User: The target is L-threonylcarbamoyladenylate synthase from the Patescibacteria group: MKKNSSDPSASKTISLFKRNRIGVIPTDTIYGVAASAWSKKTVERAYKIMKRNPKKPFIILISSTRDLTLFSIKIDSTAKNILKKIWPGKVSVILPIKTKKFEYLHRGTKTLAFRVPKKKSLINLIKKTGPLISSSANPESIKSAETIAEAKKYFGNKVDFYTGGGKMKSLPSSLVEIKSGRVSIMREGSGKIPKKLLENNQ

The starting design is an 81-residue minibinder: MKYKYVVILERDAGIYELDLFVSKNGDPNLEQLLYINLKAKDDKEALKIEKELKELAAKFKEEGMDKEILKFLKKNYPETF

Co-folded model of the target and the binder:
């Protein structure tokens, strides 16, 4: 079979996520544990595998700002302008979400964090799979994996697949919250947060 | 050997996580040395701890900042660790 894609492993990765498999993948920052955001059962399994605090939501990787409508999130013109300045990029954004439909994702916090990643291949993957939950590739309170070998030591066969080949050393994404038109810095990671975004916090 | 440390606090919904990274000899590819769940009381305490640790890390030029952070937390903020 001939593929229009650049990599047979990309097509296999899409199929695995669509079948609700949990994988360790390279991102534009660090290795991450990822899975489809649409399967409650898979999301719960990811929490168990990672021994993650059940009240801490995953960051959701999306392919564009339009994907926010899939979560019933409406953003005003101010938030749209902020998002245009940082996405695609290495800045994750916490947004309000209150519906019980997505409680398995927001874990009762009534917020979710989103990011349109900078890496084009990752955006293209998400366009095919839909939104992906993501977190750094480590169990709670253990440093994140910089290599697939380290990730395999942590997770073994509990993670369904591993993709990537290189050592990845980076700060995680930056994290901001947008609430009532105000921007708060929640983590200063690898993504630059323009000072102009903070001017409206007066 | 020249060490430059980066301390990062993440705060989200009352959950606080502290990371320590290092650059050795100017390497822009930072290595993670420490990742801990910081059991701070609230944002105010977590941000205070972050500020103090950033100040400590900015002056520390030797190997072992991860051990120094753990010592600092055990001494000054024992309930957070």
């Amino acid at each position: 079979m001939k593929k229009n894609s650049s990599d047979p492993s990309a097509s296999k990765t899409i199929s695995l996520f669509k079948r609700n498999r949990i994988g360790v993948i390279p991102t534009d920052t660090i290795y991450g544990v990822a899975a489809s955001a649409w399967s409650k059962k898979t999301v719960e399994r990811a929490y168990k595998i990672m021994k993650r605090n059940p009240k801490k939501p995953f960051i959701i990787l999306i392919s564009s700002t339009r994907d926010l409508t899939l979560f019933s999130i409406k953003i005003d013109s101010t938030a749209k302008n902020i998002l245009k300045k940082i996405w695609p990029g290495k800045v994750s954004v916490i947004l309000p979400i209150k519906t019980k439909k997505f409680e398995y994702l927001h874990r009762g916090t009534k917020t979710l964090a989103f990011r349109v990643p900078k890496k084009k291949s990752l955006i293209n993957l998400i366009k095919k799979t839909g939104p992906l939950i993501s977190s750094s590739a480590n169990p709670e309170s253990i440093k994140s994996a910089e290599t697939i070998a380290e990730a395999k030591k942590y997770f073994g066969n509990k993670v369904d697949f591993y993709t990537g080949g290189g050592k990845m050393k980076s700060l995680p994404s930056s994290l901001v919250e947008i609430k009532s038109g105000r921007v708060s810095i929640m983590r200063e990671g690898s993504g630059k947060i323009p000072k102009k975004l903070l001017e409206n916090n007066q | 050997m020249k060490y430059k440390y980066v301390v990062i606090l993440e705060r989200d919904a009352g959950i606080y996580e502290l990371d320590l990274f290092v650059s050795k000899n100017g390497d822009p590819n930072l290595e993670q040395l420490l990742y801990i769940n910081l059991k701070a009381k609230d944002d105010k305490e977590a941000l205070k701890i972050e500020k103090e640790l950033k100040e400590l890390a900015a002056k520390f030029k030797e190997e072992g900042m991860d051990k120094e952070i753990l010592k600092f937390l055990k001494k000054n903020y024992p309930e957070t660790f």

Where do they meet?

Advisor: Mostly along the binder's three strands. The first reaches target L171, L175 and I185 to R187, the second meets target K55, K56, L171 and P172, and the third lies against the target's S141 to S144 loop. All structures and binding effects here are computed predictions, not experimental measurements.

User: I claim the F21L mutant and the starting design bind about equally. True or false?

Advisor: False; it is predicted to bind far worse. Binder F21, on the second strand, rests against target L171 and P172. With leucine, the complex cannot be modelled reliably, so the new contacts are unknown. The broad ring probably covers this nonpolar patch in a way leucine cannot.

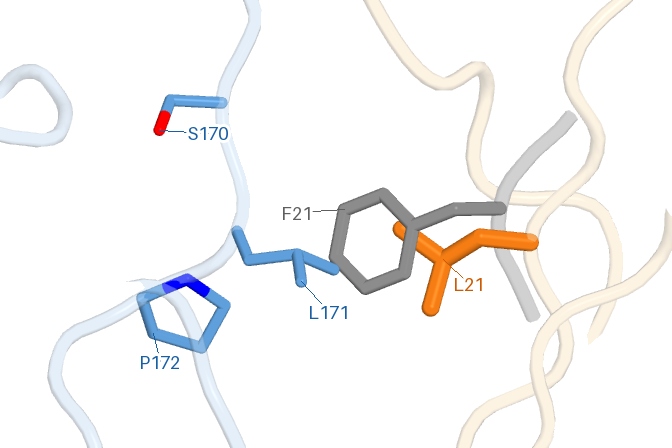
F21L, with the old side chain gray, the new one orange, and target S170, L171 and P172 blue. Dashes in these pictures mark polar contacts in a single prediction; some don't hold up in repeat predictions, and the text doesn't count them.

User: True or false: E31M would cost the binder some binding.

Advisor: True, predicted binding drops. Binder E31, on the third strand, only grazes target E146 and K169, and methionine grazes E146 alone. A nonpolar side chain may suit this charged edge poorly. The starting design remains the current lead.

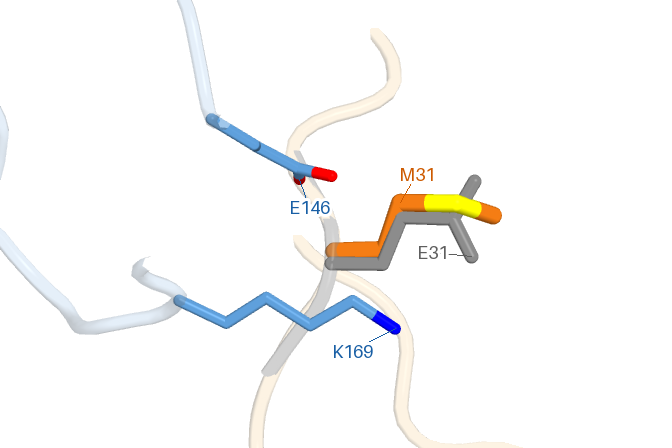
E31M beside target E146 and K169.

User: Does E10M/Y35Q strengthen binding?

Advisor: Yes, it strengthens predicted binding and becomes the current lead. On the binder's first strand, M10 gives up glutamate's salt bridges to target K56 and R187 but still lies against L175 and R187. On the third, Q35 trades tyrosine's contact with target I142 for hydrogen bonds to N138 and the S141 backbone. Binder E17 also stops packing against target K56. Either a better nonpolar match or the new hydrogen bonds could help, but the swaps come together, so neither gets the credit.

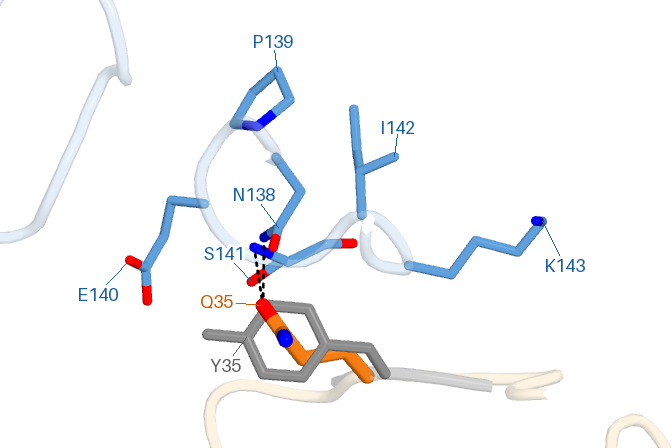
Y35Q against the target loop from N138 to K143.

User: Is Q35K harmful or helpful to the complex?

Advisor: Helpful, by prediction, so the current lead now carries M10 and K35. Lysine loses glutamine's hydrogen bonds but stretches along target N138, S141, I142 and K143. Its long, flexible chain plausibly fits more of that loop.

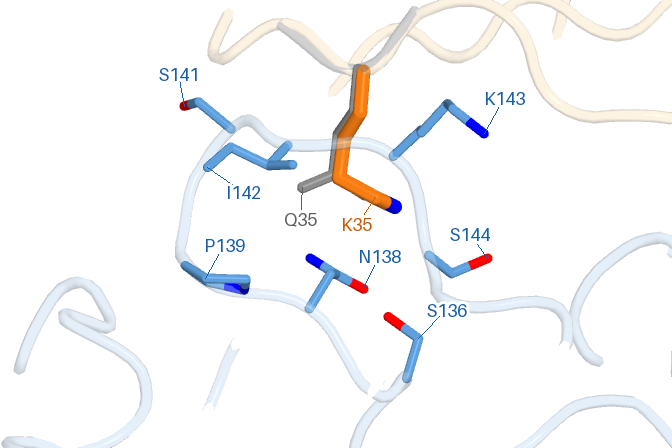
Q35K with target N138, S141, I142 and K143.

User: Is the binder worse after L33F than the current lead is?

Advisor: Yes, it is expected to bind worse. Leucine and phenylalanine at this third-strand position both just brush target K143, so the contacts don't explain the loss.

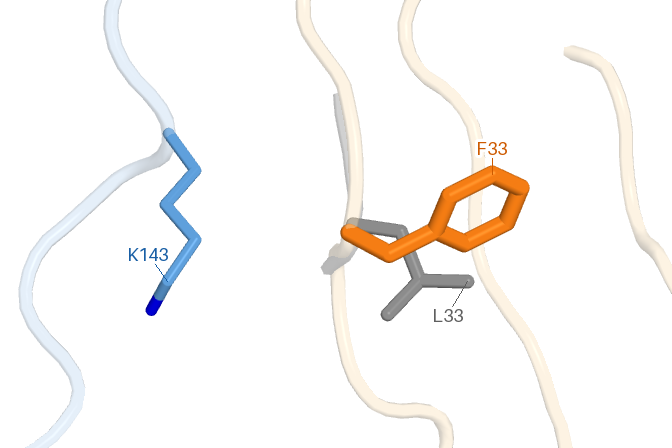
L33F near target K143.

User: Assess whether I15L/E31N damages binding.

Advisor: It does; modelled binding suffers. Binder I15, on the second strand, touches target K55 and K56, whereas leucine, branching farther out, reaches only K56. Binder N31 gains packing and a hydrogen bond with target K169. Losing K55 may outweigh that gain, though neither swap is isolated.

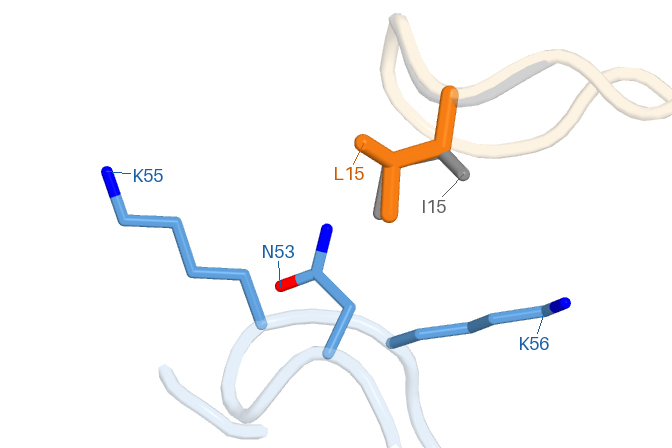
I15L beside target N53, K55 and K56.

User: My claim is that Q32P and the current lead bind about equally. True or false?

Advisor: False; predicted binding is far worse. Binder Q32, on the third strand, leans on target K143, hydrogen-bonds to the side chain and backbone of S144, and bonds to E146 through its own backbone. Proline merely rests against E146. Binder K35 also loses target K143, and binder E31 sits close to the like-charged E146, although binder D27 gains a salt bridge to target K169. Proline lacks an amide hydrogen and likely distorts the strand.

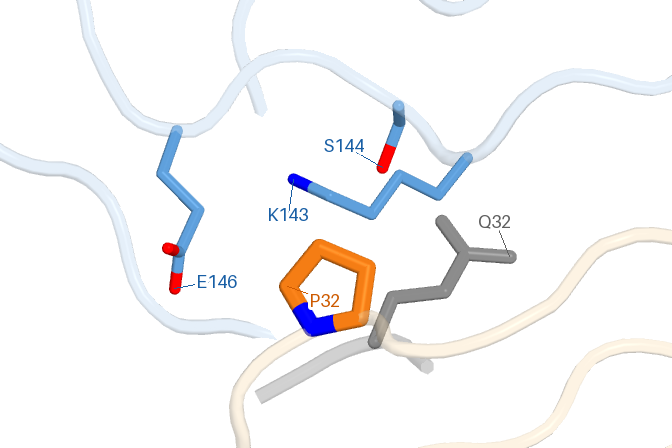
Q32P with target K143, S144 and E146.

User: True or false: I8P/A13Y would cost some binding.

Advisor: True, and the computed loss is large. Binder I8, on the first strand, nestles against target L171 and R187, which proline hardly reaches. In the following binder loop, Y13 keeps alanine's contact with target T109 and adds T111 and a hydrogen bond to E177. Binder V6 gains target L171, while binder D12 loses target I94. Proline in a strand is the likelier culprit, but the pair leaves that unproven.

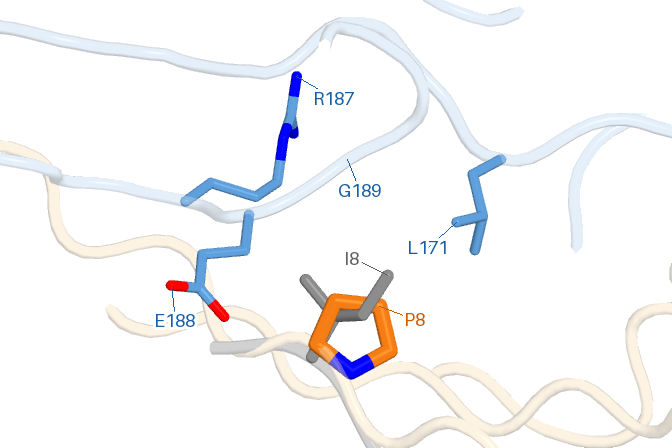
I8P near target L171, R187 and E188.

User: Does Q32M strengthen binding?

Advisor: No, predicted binding stays about the same, and the current lead stands. Methionine loses the hydrogen bonds to target S144 but keeps the K143 contact and the backbone bond to E146. Binder D27 again pairs with target K169. This suggests the S144 bonds are dispensable when the rest holds.

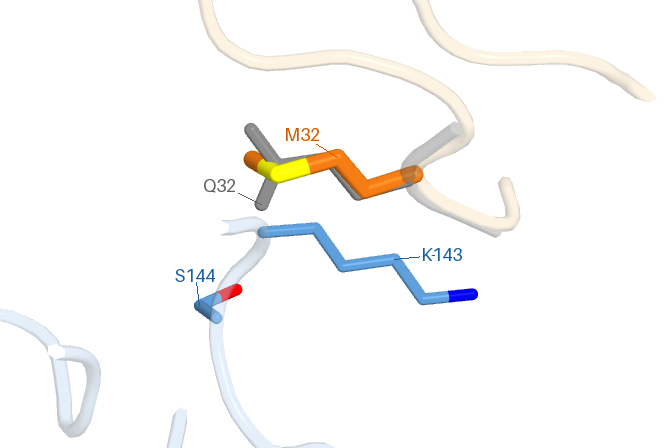
Q32M beside target K143 and S144.

User: Is K35I harmful or helpful?

Advisor: Harmful, in the prediction. Isoleucine keeps target S141 and I142 but loses lysine's contacts with N138 and K143. A short, branched side chain seems unable to span this loop.

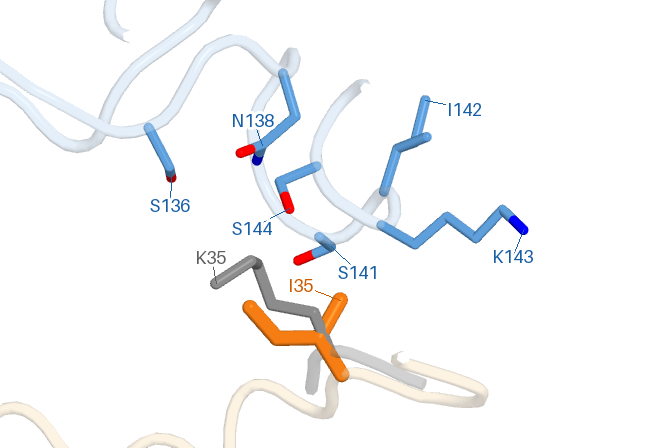
K35I with target N138, S141, I142 and K143.

User: Does L30M leave a worse binder than the current lead?

Advisor: No, it is modelled to bind about the same, and L30 stays. Both side chains in this binder loop sit against target L171, so either nonpolar residue appears adequate. The mutant adds a bond between its backbone and that of target S170, plus binder D27's salt bridge, without evident benefit.

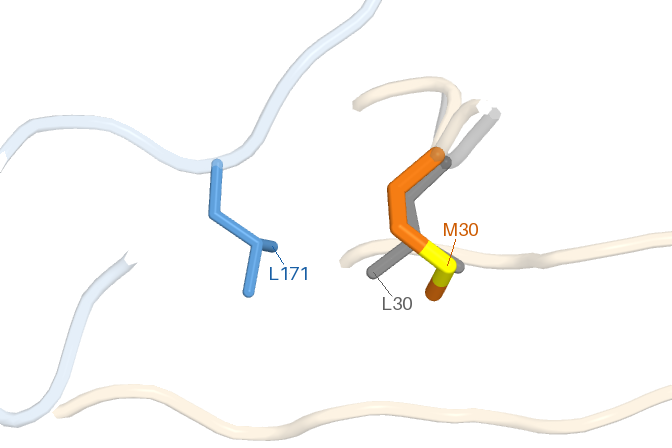
L30M against target L171.

User: Assess whether Q32A/L33H damages binding.

Advisor: It does; predicted binding suffers. Binder A32 keeps the backbone bond to target E146 but loses K143 and S144, while H33, like leucine, only skims K143. Binder K35 loses target N138 and K143. Binder D27 and E31 gain contact with target K169, but E31 also nears the negative E146. Alanine may be too small to support this stretch, though histidine could contribute.

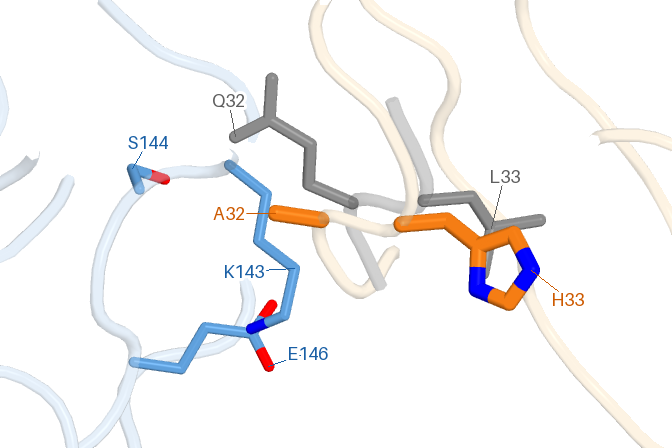
Q32A/L33H with target K143, S144 and E146.

User: I claim E31T and the current lead bind about equally. True or false?

Advisor: True, about equally by prediction, so E31 stays. Threonine replaces glutamate's glancing contacts with a hydrogen bond to target K169. A small polar residue seems tolerated at this edge, but the bond brings no clear advantage.

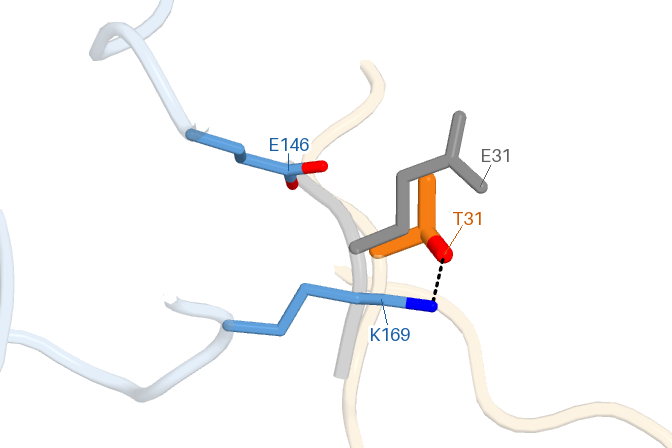
E31T near target E146 and K169.

User: True or false: D12Y would cost some binding.

Advisor: False; it gains predicted binding and joins the current lead. Binder D12, ending the first strand, touches only target I94. Tyrosine keeps that, reaches P57 and hydrogen-bonds to T111, so its ring and hydroxyl plausibly suit a nonpolar patch with a polar rim. Binder D27 also bridges to target K169, but that happens in neutral and weaker mutants too.

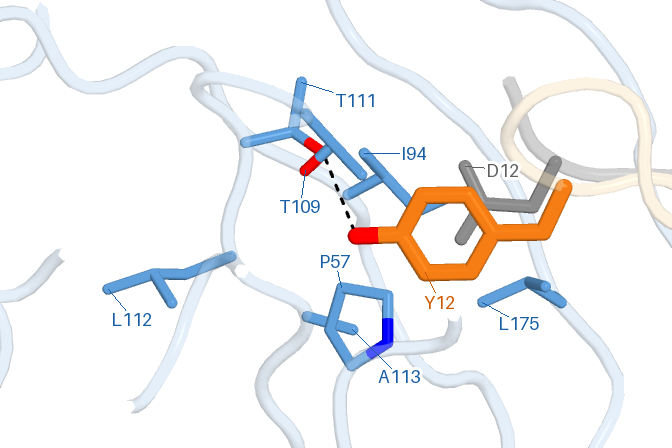
D12Y among target P57, I94 and T111.

User: Does Q32N strengthen binding?

Advisor: No, computed binding stays about the same, and Q32 is kept. The shorter amide preserves glutamine's contacts with target K143, S144 and E146, which probably explains the tie. Elsewhere, binder N37 gains a hydrogen bond to target E140, while binder E31 presses against the like-charged target E146.

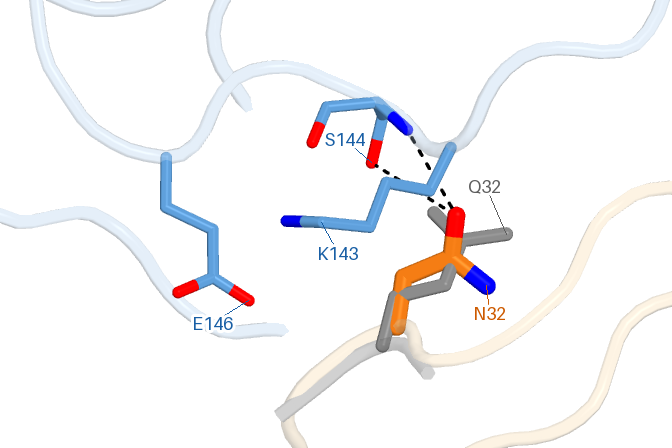
Q32N beside target K143, S144 and E146.

User: Is Y12Q/E31I harmful or helpful?

Advisor: Harmful, according to the prediction. Binder Q12 keeps target I94 but loses tyrosine's contacts with P57 and T111. Binder I31, like glutamate, scarcely meets target E146 and K169. Binder D27's salt bridge and Q32's backbone bond to the target also disappear. Losing the ring probably matters, but a nonpolar residue at 31 may hurt too, as E31M suggests.

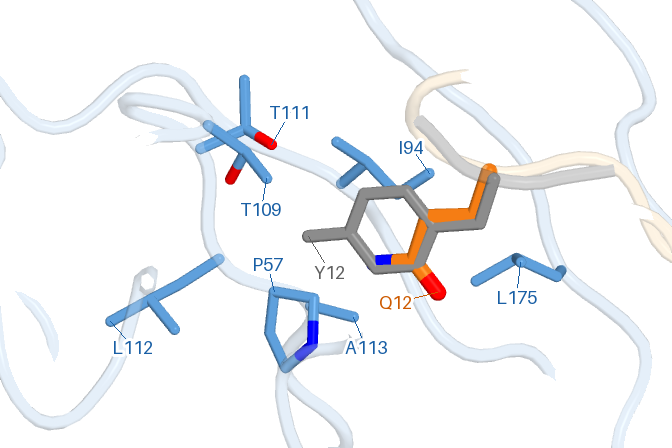
Y12Q among target P57, I94 and T111.

User: Which design is best overall?

Advisor: The E10M/D12Y/Y35K mutant, which has a confidently modelled interface and is predicted to bind far better than the start.

Its sequence is: MKYKYVVILMRYAGIYELDLFVSKNGDPNLEQLLKINLKAKDDKEALKIEKELKELAAKFKEEGMDKEILKFLKKNYPETF

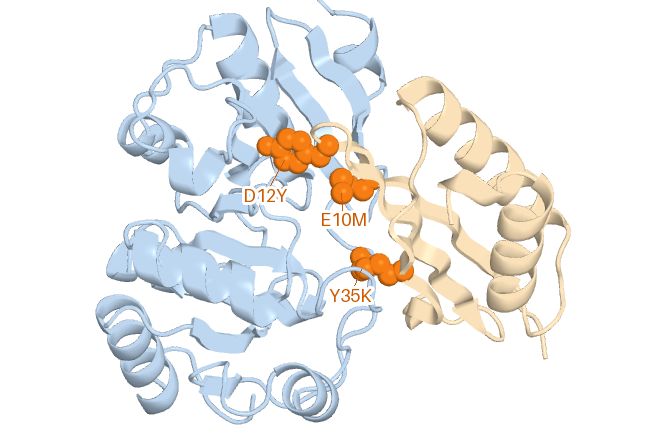
The whole final complex, target pale blue and binder pale orange, with the E10M/D12Y/Y35K side chains as orange spheres.

User: What does this target want from a binder?

Advisor: The predictions favor nonpolar cover for target L171, P172 and L175, supplied by binder I8, M10, F21 and L30. Position 21 does much better with its ring than with leucine, 30 also accepts methionine, and M10's own contribution is unresolved. Binder R11 pairs with the target's backbone at M186, and binder E17 and K54 form salt bridges to target K56 and E188, though no swap tests them.

They also favor tyrosine at binder 12, reaching target P57, I94 and T111, and lysine at binder 35, lying along target N138, S141 and I142. Binder 32 accepts glutamine, asparagine or methionine, all of which touch target K143 and keep the backbone bond to E146.

They argue against proline in the contacting strands, isoleucine at 35, phenylalanine at 33 and probably nonpolar residues at 31. An extra hydrogen bond at the edge of the site is not enough to improve predicted binding.